Target, a DUF2190 family protein from Hyphomicrobiales: MRNFIQPGKVITAVAPSGGVVSGGFYKIGAFFGIATTTKAVGENFELDISGGVYELPKTSAEGWAFGDTIYATSGGLMTTVSSGNTKVGTAAAIAANPSGSGLVKLNNNF

Starting nanobody, numbered sequentially along the chain: QVQLVESGGGLVQPGGRLRLSCAASGFTSLPIAMQWYRQSPGTERELVAAIYGFNGVTDYGDSVKGRFTISRDNAKTTVYLEMNSLKPEDTATYYCSATVRLRDYWGRGTQVTVSS

The predicted pose of the binder on its target:
């Protein structure tokens, strides 16, 4: 295939203001995922967009049920609140109220 | 063994300042989040401030925005709460919390009393 470039599970993006840290959640334009490398602002980094299950920081005064729809705030916190936030995945486990993190199955289809 | 030790509480006058510290030890991995909560007698525990993730995003309760500042050391194992313009309604036991591997750990708390 002459138009195949790469599998598309990991993409190269430019690190935003503040840089990126390996394992961190980042939204780059319409993409979102997990940085696989640590890079300074303006450097190329690798973003895993394959939609794995991750422990991610969450809005602490929120409980989650298994299967709840999960959104990301502009600051990269996971929440069940849809208003003003980006749909990013699904709760892969119960999370207590309060709790500092939860399990999220990330979707990369919007 | 995981431990969280708060310090810096005390008695201050209205308009005063305090700095709380929370030292975390015994973790096998860095906390994904560290928070301050407070509780007055007869009330539920409320979030005061939080610092999250690898990028250090912060969040604050509405009643403390602009007056309190959360920060952490470079090792990300000690969290601080700078408390300015203190009011009598800030009187509470302040608890530190840290989140590691889907577990939330709590300190014993430190008393802050704002009174004339």
């Amino acid at each position: 295939m002459r138009n195949f470039i790469q599998p598309g599970k990991v993409i190269t993006a430019v690190a935003p203001s503040g840089g990126v840290v390996s394992g961190g959640f980042y939204k780059i334009g319409a993409f979102f995922g997990i940085a696989t490398t640590t890079k300074a602002v303006g450097e190329n980094f690798e973003l895993d967009i394959s939609g794995g299950v991750y422990e991610l920081p969450k809005t602490s005064a929120e409980g989650w049920a298994f299967g709840d729809t999960i959104y990301a705030t502009s600051g990269g916190l996971m929440t069940t609140v849809s208003s003003g936030n980006t749909k990013v995945g699904t709760a892969a486990a119960i999370a207590a109220n309060p709790s500092g993190s939860g399990l999220v199955k990330l979707n990369n289809n919007f | 063994q995981v431990q969280l030790v708060e310090s810096g509480g005390g008695l201050v006058q209205p308009g005063g300042r305090l700095r709380l510290s929370c030292a975390a030890s015994g973790f096998t991995s860095l906390p994904i989040a560290m928070q301050w909560y407070r509780q007055s007698p007869g009330t539920e525990r409320e979030l005061v401030a939080a610092i999250y993730g690898f990028n250090g995003v912060t969040d604050y309760g509405d009643s403390v925005k602009g007056r309190f500042t959360i920060s952490r050391d470079n090792a990300k194992t000690t969290v601080y709460l700078e408390m300015n313009s203190l009011k009598p309604e800030d009187t509470a036991t302040y608890y530190c919390s840290a989140t590691v591997r889907l577990r939330d750990y709590w300190g014993r708390g430190t008393q802050v009393t704002v009174s004339s």

All structures and binding effects here are computed predictions, not experimental measurements.

## Trial 1: L102F

The binder's Leu102, in CDR3, makes a backbone hydrogen bond to target Glu55 and lies against Glu55, Ser101, Gly102 and Leu103. Would the binder bind better or worse after L102F?

Prediction: Much worse, apparently. No reliable complex emerges, so the starting design remains the incumbent. In this setting, a rigid ring may fit less easily than leucine.

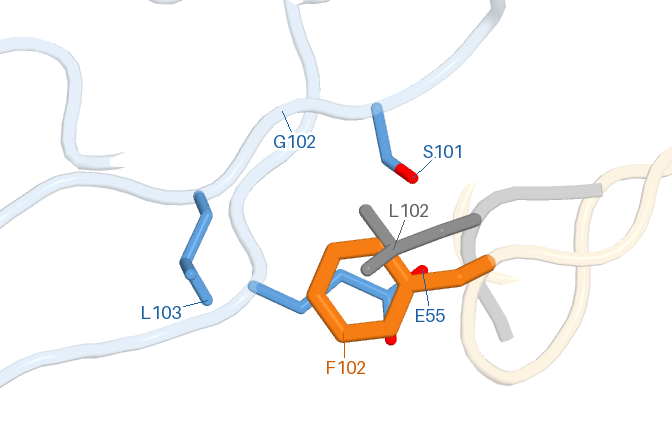
L102F beside target Glu55 and Leu103, with the old side chain gray, the new one orange and target residues blue. Throughout, dashed lines are the polar contacts of just the one model drawn; a bond that most other predictions lack is treated as absent in the text.

## Trial 2: L102Y

Would L102Y, replacing the same leucine beside target Glu55 and Leu103, bind better or worse than the incumbent?

Prediction: Far worse, again without a dependable placement. Tyrosine adds a hydroxyl to the ring, and neither aromatic seems to suit the starting interface.

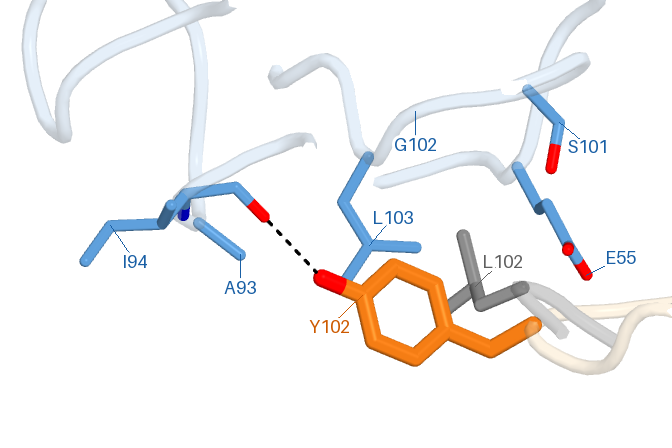
L102Y near target Glu55, Ile94 and Leu103.

## Trial 3: I32L, V57F

The binder's Ile32, in CDR1, touches target Glu55, Leu56, Pro57 and Ser101, while its Val57, in CDR2, meets target Gly75. Would I32L with V57F help or hurt?

Prediction: Hurt. Leu32 and the binder's Leu102 both lose target Ser101, and Phe57 still reaches only Gly75. Isoleucine's branching may fit better, and the added ring finds no new partner.

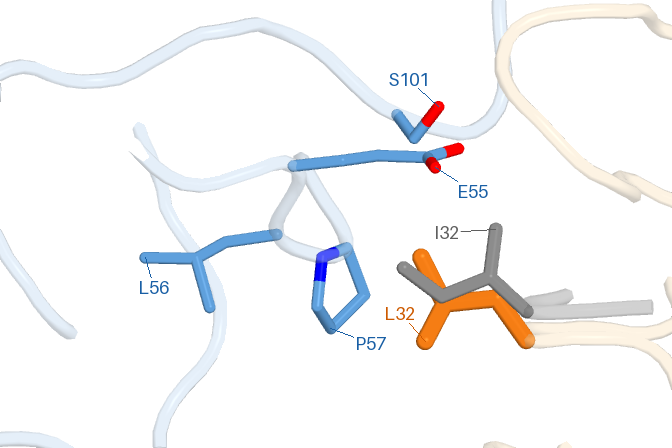
I32L among target Glu55, Leu56, Pro57 and Ser101.

## Trial 4: Y52F, D104N

The binder's Tyr52, in CDR2, rests on target Pro57 and Leu77. Its Asp104, in CDR3, touches target Ser99 and hydrogen-bonds to the Gly100 backbone. Is complex formation favoured or disfavoured by Y52F with D104N?

Prediction: Disfavoured. Both replacements keep these contacts, though the binder's Leu102 loses target Ser101. A hydroxyl and a charge are gone, but the contacts do little to explain the decline.

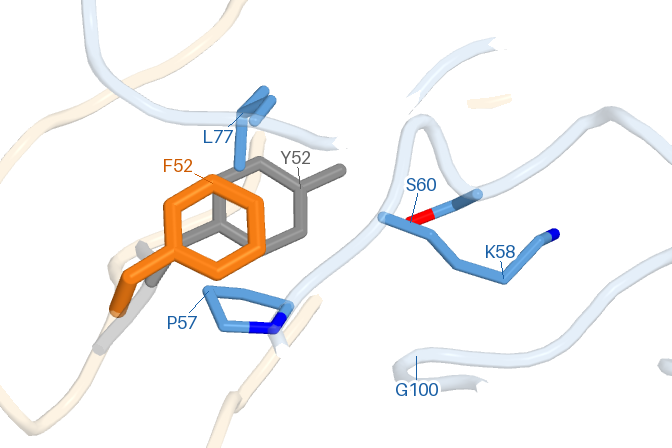
Y52F near target Pro57 and Leu77.

## Trial 5: V57T, L102F

The binder's Val57 touches target Gly75, and its Leu102 sits against target Glu55 and Ser101 through Leu103. Are V57T and L102F together a gain, a loss or a wash?

Prediction: A large loss, with no credible complex. L102F alone does the same, so this says little about threonine.

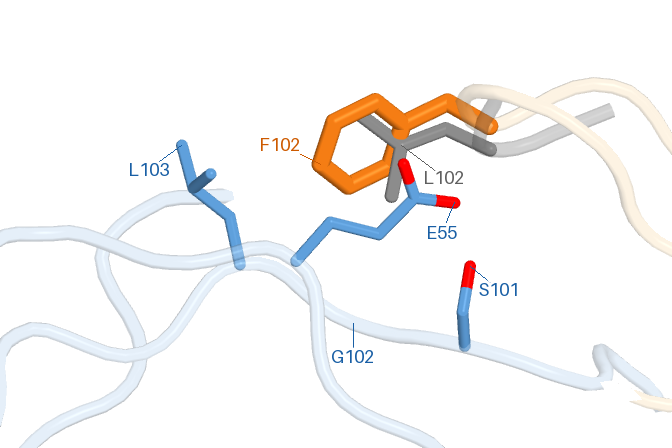
L102F beside target Glu55, Gly102 and Leu103.

## Trial 6: I32L, Y52N, F54D

The binder's Ile32 and Tyr52 share target Pro57, and its Phe54, in CDR2, covers target Val21, Gly23 and Gly24. What do I32L, Y52N and F54D do to target engagement?

Prediction: Probably much weaker engagement, and the binding position is uncertain. Trading two rings for small polar groups may strip away too much packing, and aspartate seems poorly matched to a valine and glycine patch.

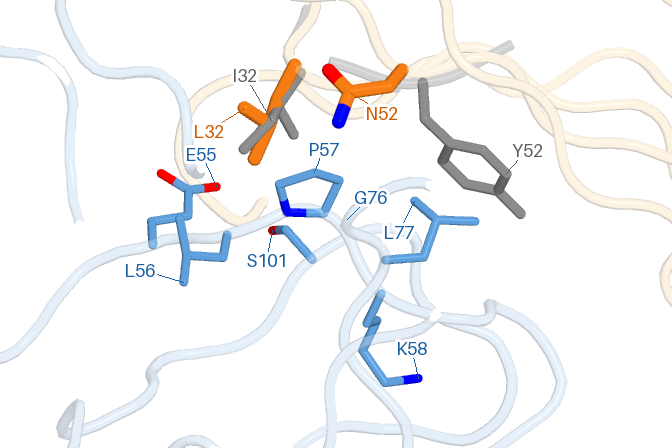
I32L and Y52N around target Leu56, Pro57 and Leu77.

## Trial 7: I32Y, A33H, Y52W

In the binder, Ile32 contacts target Glu55 through Pro57, Ala33 contacts target Gly100, and Tyr52 contacts target Pro57 and Leu77. Would binding be better or worse after I32Y, A33H and Y52W?

Prediction: Much worse, with no trustworthy arrangement. Enlarging three side chains at once may overcrowd the interface.

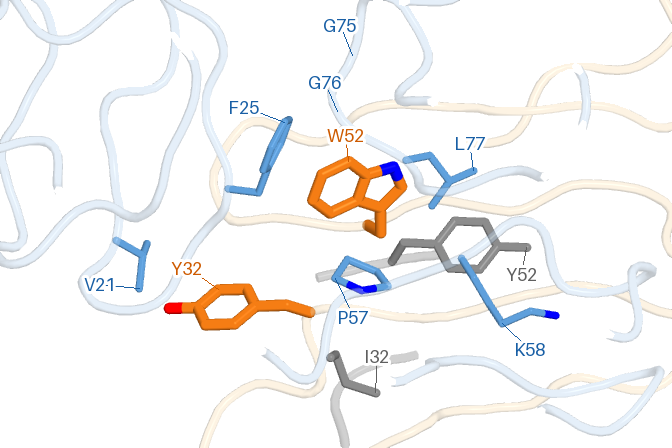
Y52W and I32Y near target Phe25, Pro57 and Leu77.

## Trial 8: Y52F, T99R, L102F

The binder's Thr99, in CDR3, touches target Gly100 and Ser101 and hydrogen-bonds to the Gly100 backbone. Its Tyr52 lies on target Pro57 and Leu77, and its Leu102 beside target Glu55. Would Y52F, T99R and L102F beat or trail the incumbent?

Prediction: Beat it by a wide margin, and all three carry forward. Arg99 hydrogen-bonds to the backbone and side chain of target Ser101. Phe52 adds target Gly100, while Phe102 keeps leucine's contacts except Ser101. The binder's Gln35 replaces its Tyr37 in bonding to target Ser60, its Leu47 and Val57 gain target Ser60 and Leu77 respectively, and its Asp104 disengages.

Arginine's reach and hydrogen-bond donors may reseat the interface so that the ring at 102 fits, although no substitution is isolated.

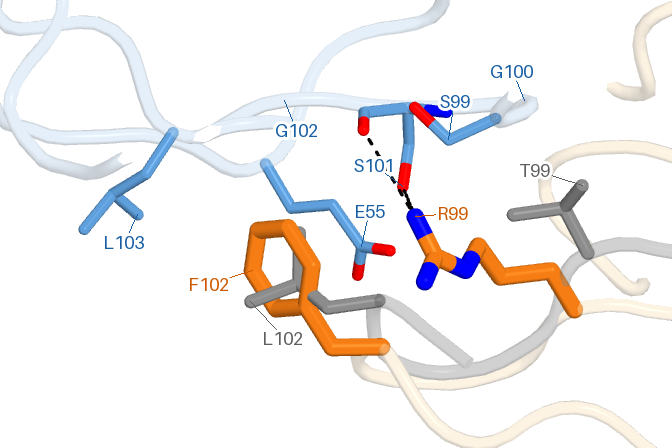
L102F and T99R near target Glu55, Gly100 and Ser101.

## Trial 9: L30I, V57T

The binder's Leu30, in CDR1, has no lasting target contact, and its Val57 now touches target Gly75 and Leu77. Would L30I with V57T help or hurt?

Prediction: Help, and both join the incumbent. Thr57 keeps valine's packing and adds a hydrogen bond to the Gly75 backbone. A hydroxyl on a similarly shaped side chain is the likelier explanation, since Ile30 still makes no regular contact, but the two are not separated.

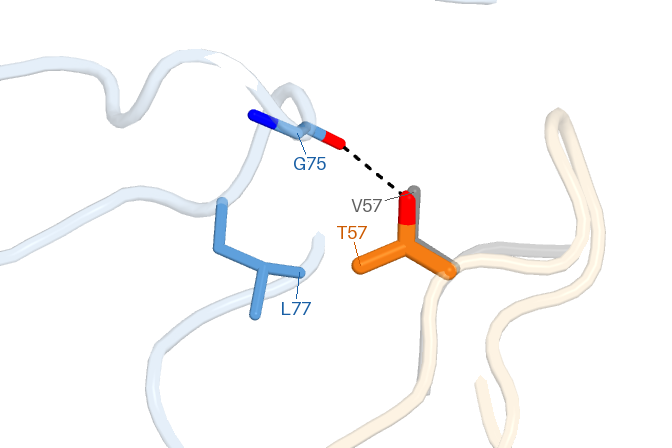
V57T beside target Gly75 and Leu77.

## Trial 10: I32L, Q35L, R101G

The binder's Ile32 rests against target Leu56 and Pro57, its Gln35 hydrogen-bonds to target Ser60, and its Arg101 makes a backbone bond to target Glu55. Is complex formation favoured or disfavoured by I32L, Q35L and R101G?

Prediction: Strongly disfavoured, with no settled binding mode. Leucine cannot reproduce glutamine's hydrogen bond, and glycine may loosen CDR3.

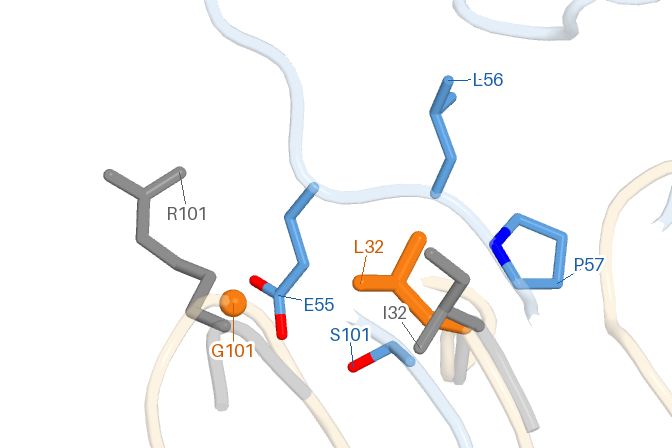
I32L and R101G near target Glu55, Pro57 and Ser101.

## Trial 11: F52E

The binder's Phe52 contacts target Pro57, Leu77 and Gly100. Is F52E a gain, a loss or a wash?

Prediction: A gain, giving a new incumbent. Glu52 retains Pro57 and Leu77 but gives up Gly100. The binder's Asn55 trades a hydrogen bond to the target's Gly75 backbone for bonding and packing with target Tyr26, and its Asp59 bonds to target Ser60. Glutamate's methylene groups may supply enough packing while its neighbours settle into these contacts. Nearby target Lys58 might also favour the charge, though no salt bridge is seen.

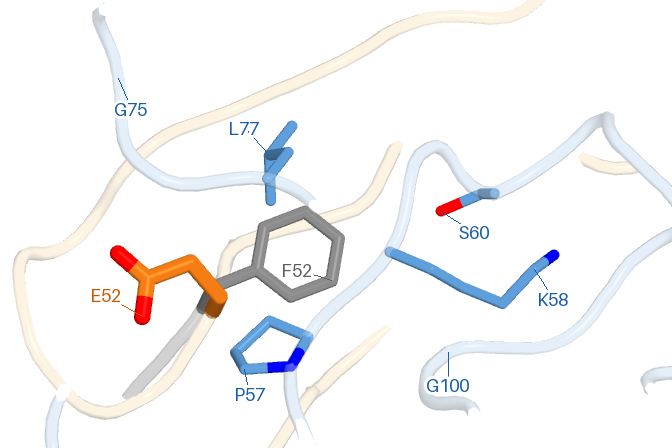
F52E near target Pro57, Lys58 and Leu77.

## Trial 12: T57V, R99T, F102L

The binder's Thr57 and Arg99 hydrogen-bond to target Gly75 and Ser101 respectively, and its Phe102 lies against target Glu55, Gly102 and Leu103. How does engagement change when T57V, R99T and F102L restore the original residues?

Prediction: Probably much weaker engagement. Both hydrogen bonds vanish, as does the one from binder Gln35 to target Ser60. The binder's Leu102, Asp104 and Trp106 recover earlier contacts, but these apparently cannot compensate.

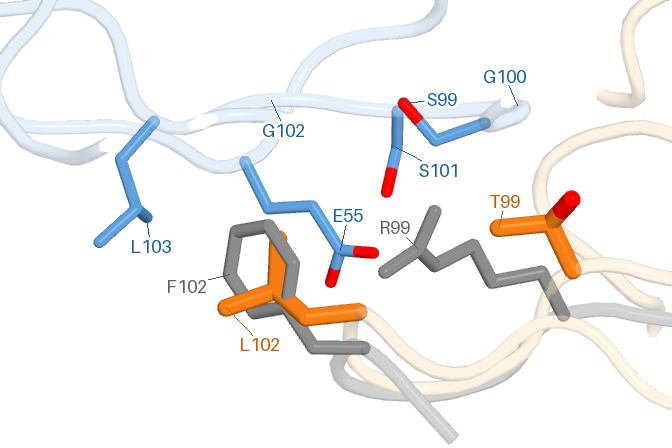
F102L and R99T near target Gly100, Ser101 and Leu103.

## Trial 13: F54L, F102Y

The binder's Phe54 covers target Val21, Gly23, Gly24 and Pro57, and its Phe102 adjoins target Glu55 and Leu103. Would binding be better or worse after F54L and F102Y?

Prediction: Far worse, without a convincing complex. Leucine may cover the glycine patch less well than a flat ring, or tyrosine's hydroxyl may be hard to accommodate.

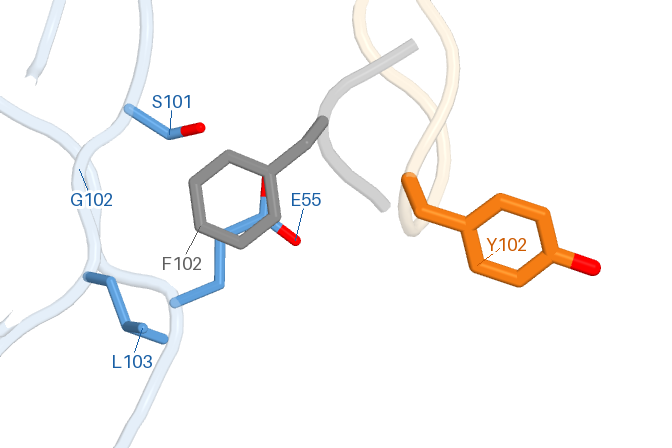
F102Y, overlaid on the earlier design's pose, beside target Glu55 and Leu103.

## Trial 14: E52Q, F102L

The binder's Glu52 touches target Pro57 and Leu77, and its Phe102 touches target Glu55, Gly102 and Leu103. Would E52Q with F102L bind better or worse than the incumbent?

Prediction: Much worse. Gln52 loses Leu77, Leu102 loses Gly102, and the binder's Asn55 swings from target Tyr26 back to Gly75. Glutamine is close to glutamate in shape, so the charge may help position CDR2.

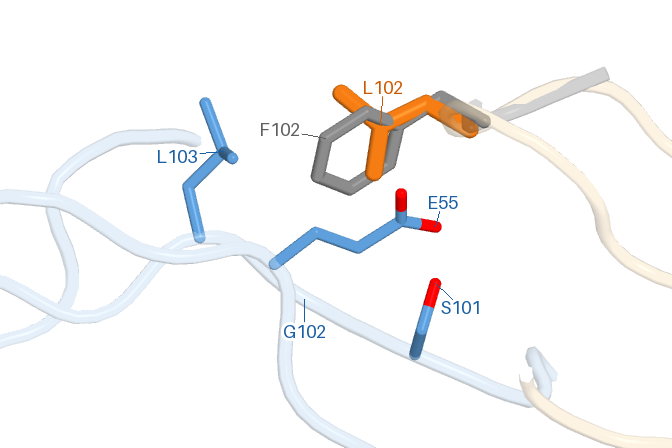
F102L beside target Glu55, Gly102 and Leu103.

## Trial 15: Q35D, R101L, F102Y

The binder's Gln35 bonds to target Ser60, while its Arg101 and Phe102 make backbone bonds to target Glu55. Would Q35D, R101L and F102Y help or hurt?

Prediction: Hurt badly, leaving no reliable placement. Aspartate may be too short to reach Ser60, and leucine removes a positive charge near Glu55. Tyrosine at 102 is again a suspect.

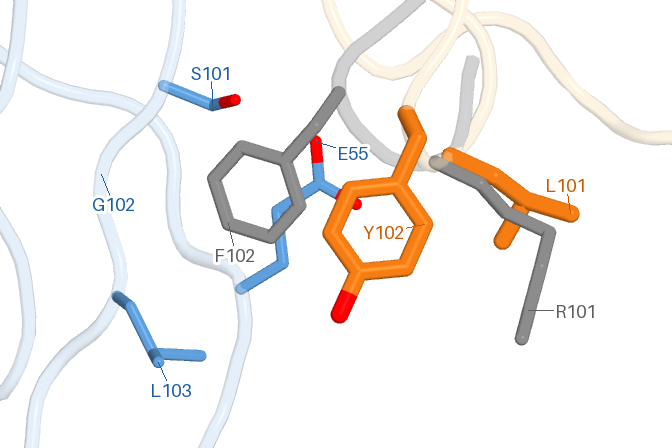
F102Y and R101L, overlaid on the earlier design's pose, near target Glu55 and Leu103.

## Trial 16: F102L

The binder's Phe102 lies against target Glu55, Gly102 and Leu103. Is complex formation favoured or disfavoured by F102L alone?

Prediction: Neither; it is about the same, and the incumbent keeps phenylalanine. Leu102 loses Gly102 but holds Leu103 and the backbone bond to Glu55, so the ring seems dispensable here. This points to E52Q for the drop in trial 14, and to T57V, R99T or both in trial 12.

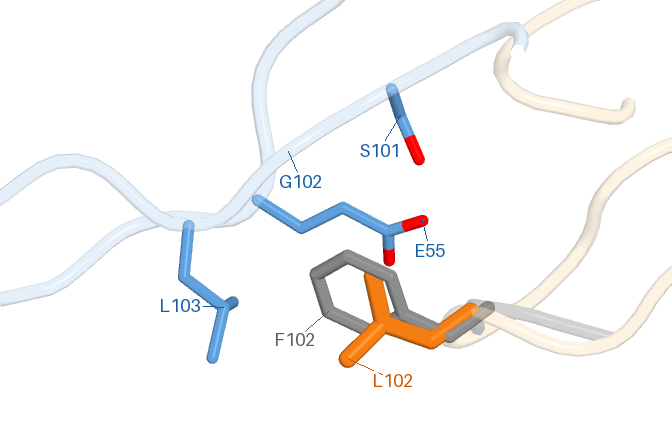
F102L against target Glu55, Gly102 and Leu103.

## Trial 17: I32V, F54L

The binder's Ile32 meets target Glu55 through Pro57 and Ser101, and its Phe54 spans target Val21, Gly23, Gly24 and Pro57. Are I32V and F54L a gain, a loss or a wash?

Prediction: A large loss, with the complex poorly defined. Both side chains shrink, which may leave gaps around Pro57.

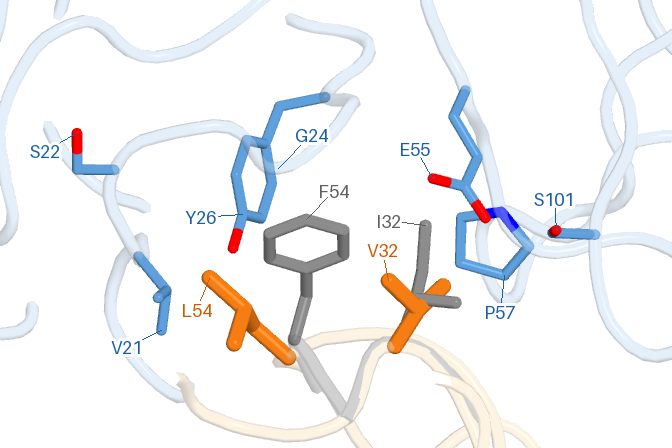
F54L and I32V, overlaid on the earlier design's pose, near target Val21, Gly24 and Pro57.

## Trial 18: F54L, N55T, R101L

The binder's Phe54 covers target Gly23 and Gly24, its Asn55 bonds to target Tyr26, and its Arg101 backbone bonds to target Glu55. What do F54L, N55T and R101L mean for engagement?

Prediction: Probably far weaker engagement, with no dependable binding mode. Threonine may not reach Tyr26. Every F54L variant fares badly, though always alongside other changes.

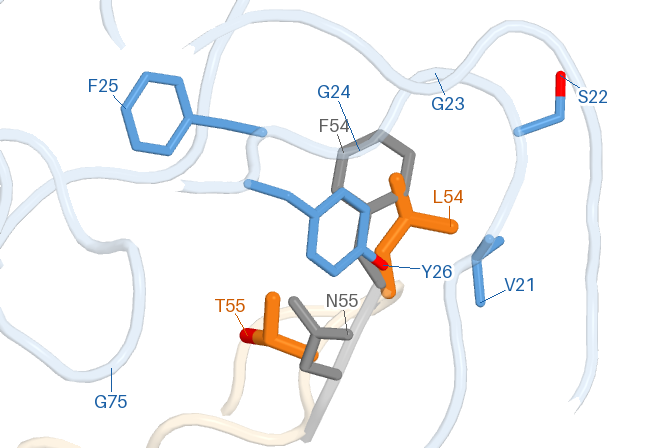
F54L and N55T, overlaid on the earlier design's pose, near target Val21, Gly24 and Tyr26.

## Trial 19: I32L, T57L, F102M

The binder's Ile32 contacts target Leu56 and Pro57, its Thr57 bonds to target Gly75, and its Phe102 adjoins target Leu103. Would binding be better or worse after I32L, T57L and F102M?

Prediction: Much worse, and no credible complex results. Leu57 lacks threonine's hydroxyl, while altered branching at 32 and a flexible methionine may pack less snugly.

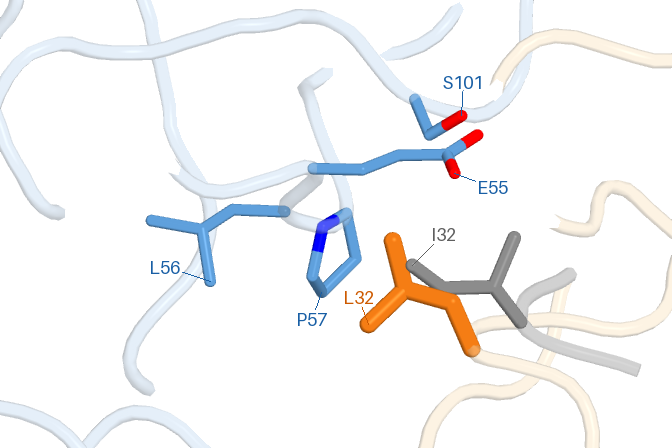
I32L among target Glu55, Leu56, Pro57 and Ser101.

## What this target wants

The best design comes from trial 11 and carries L30I, Y52E, V57T, T99R and L102F. It is predicted to bind far better than the starting nanobody, with a confidently modelled interface.

Its sequence: QVQLVESGGGLVQPGGRLRLSCAASGFTSIPIAMQWYRQSPGTERELVAAIEGFNGTTDYGDSVKGRFTISRDNAKTTVYLEMNSLKPEDTATYYCSARVRFRDYWGRGTQVTVSS

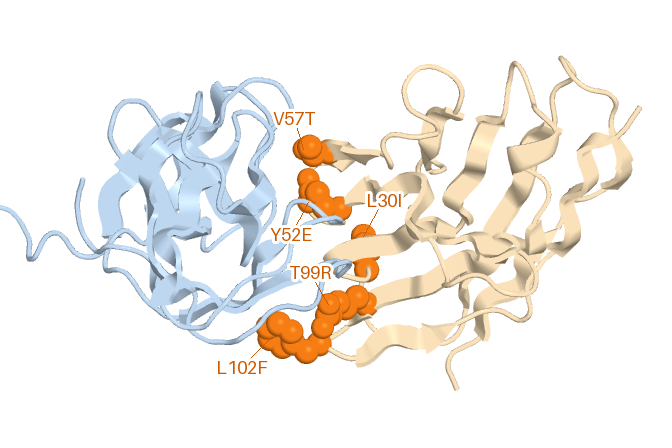
The whole complex, with the target pale blue, the binder pale orange and side chains that differ from the start as orange spheres.

The predictions favour a hydrophobic core of binder Ile32 against target Glu55 through Pro57, and binder Phe54 flat over target Val21, Gly23 and Gly24. Binder position 52 does best with glutamate. Position 102 needs a nonpolar side chain beside target Leu103, with its backbone bonded to Glu55, and phenylalanine and leucine serve similarly once the other improvements are present.

Around this core, the models favour hydrogen-bonding partners: binder Thr57 for target Gly75, Arg99 for target Ser101, Asn55 for target Tyr26, and Gln35 and Asp59 for target Ser60. The binder's Arg101 adds another backbone bond to target Glu55.

The predictions argue against tyrosine at binder position 102, phenylalanine there on the otherwise unchanged start, glutamine at 52, and enlarging 32, 33 and 52 together. Replacing binder Ile32, Gln35, Phe54 or Arg101 also fares poorly, though only in combinations, so their individual importance remains uncertain.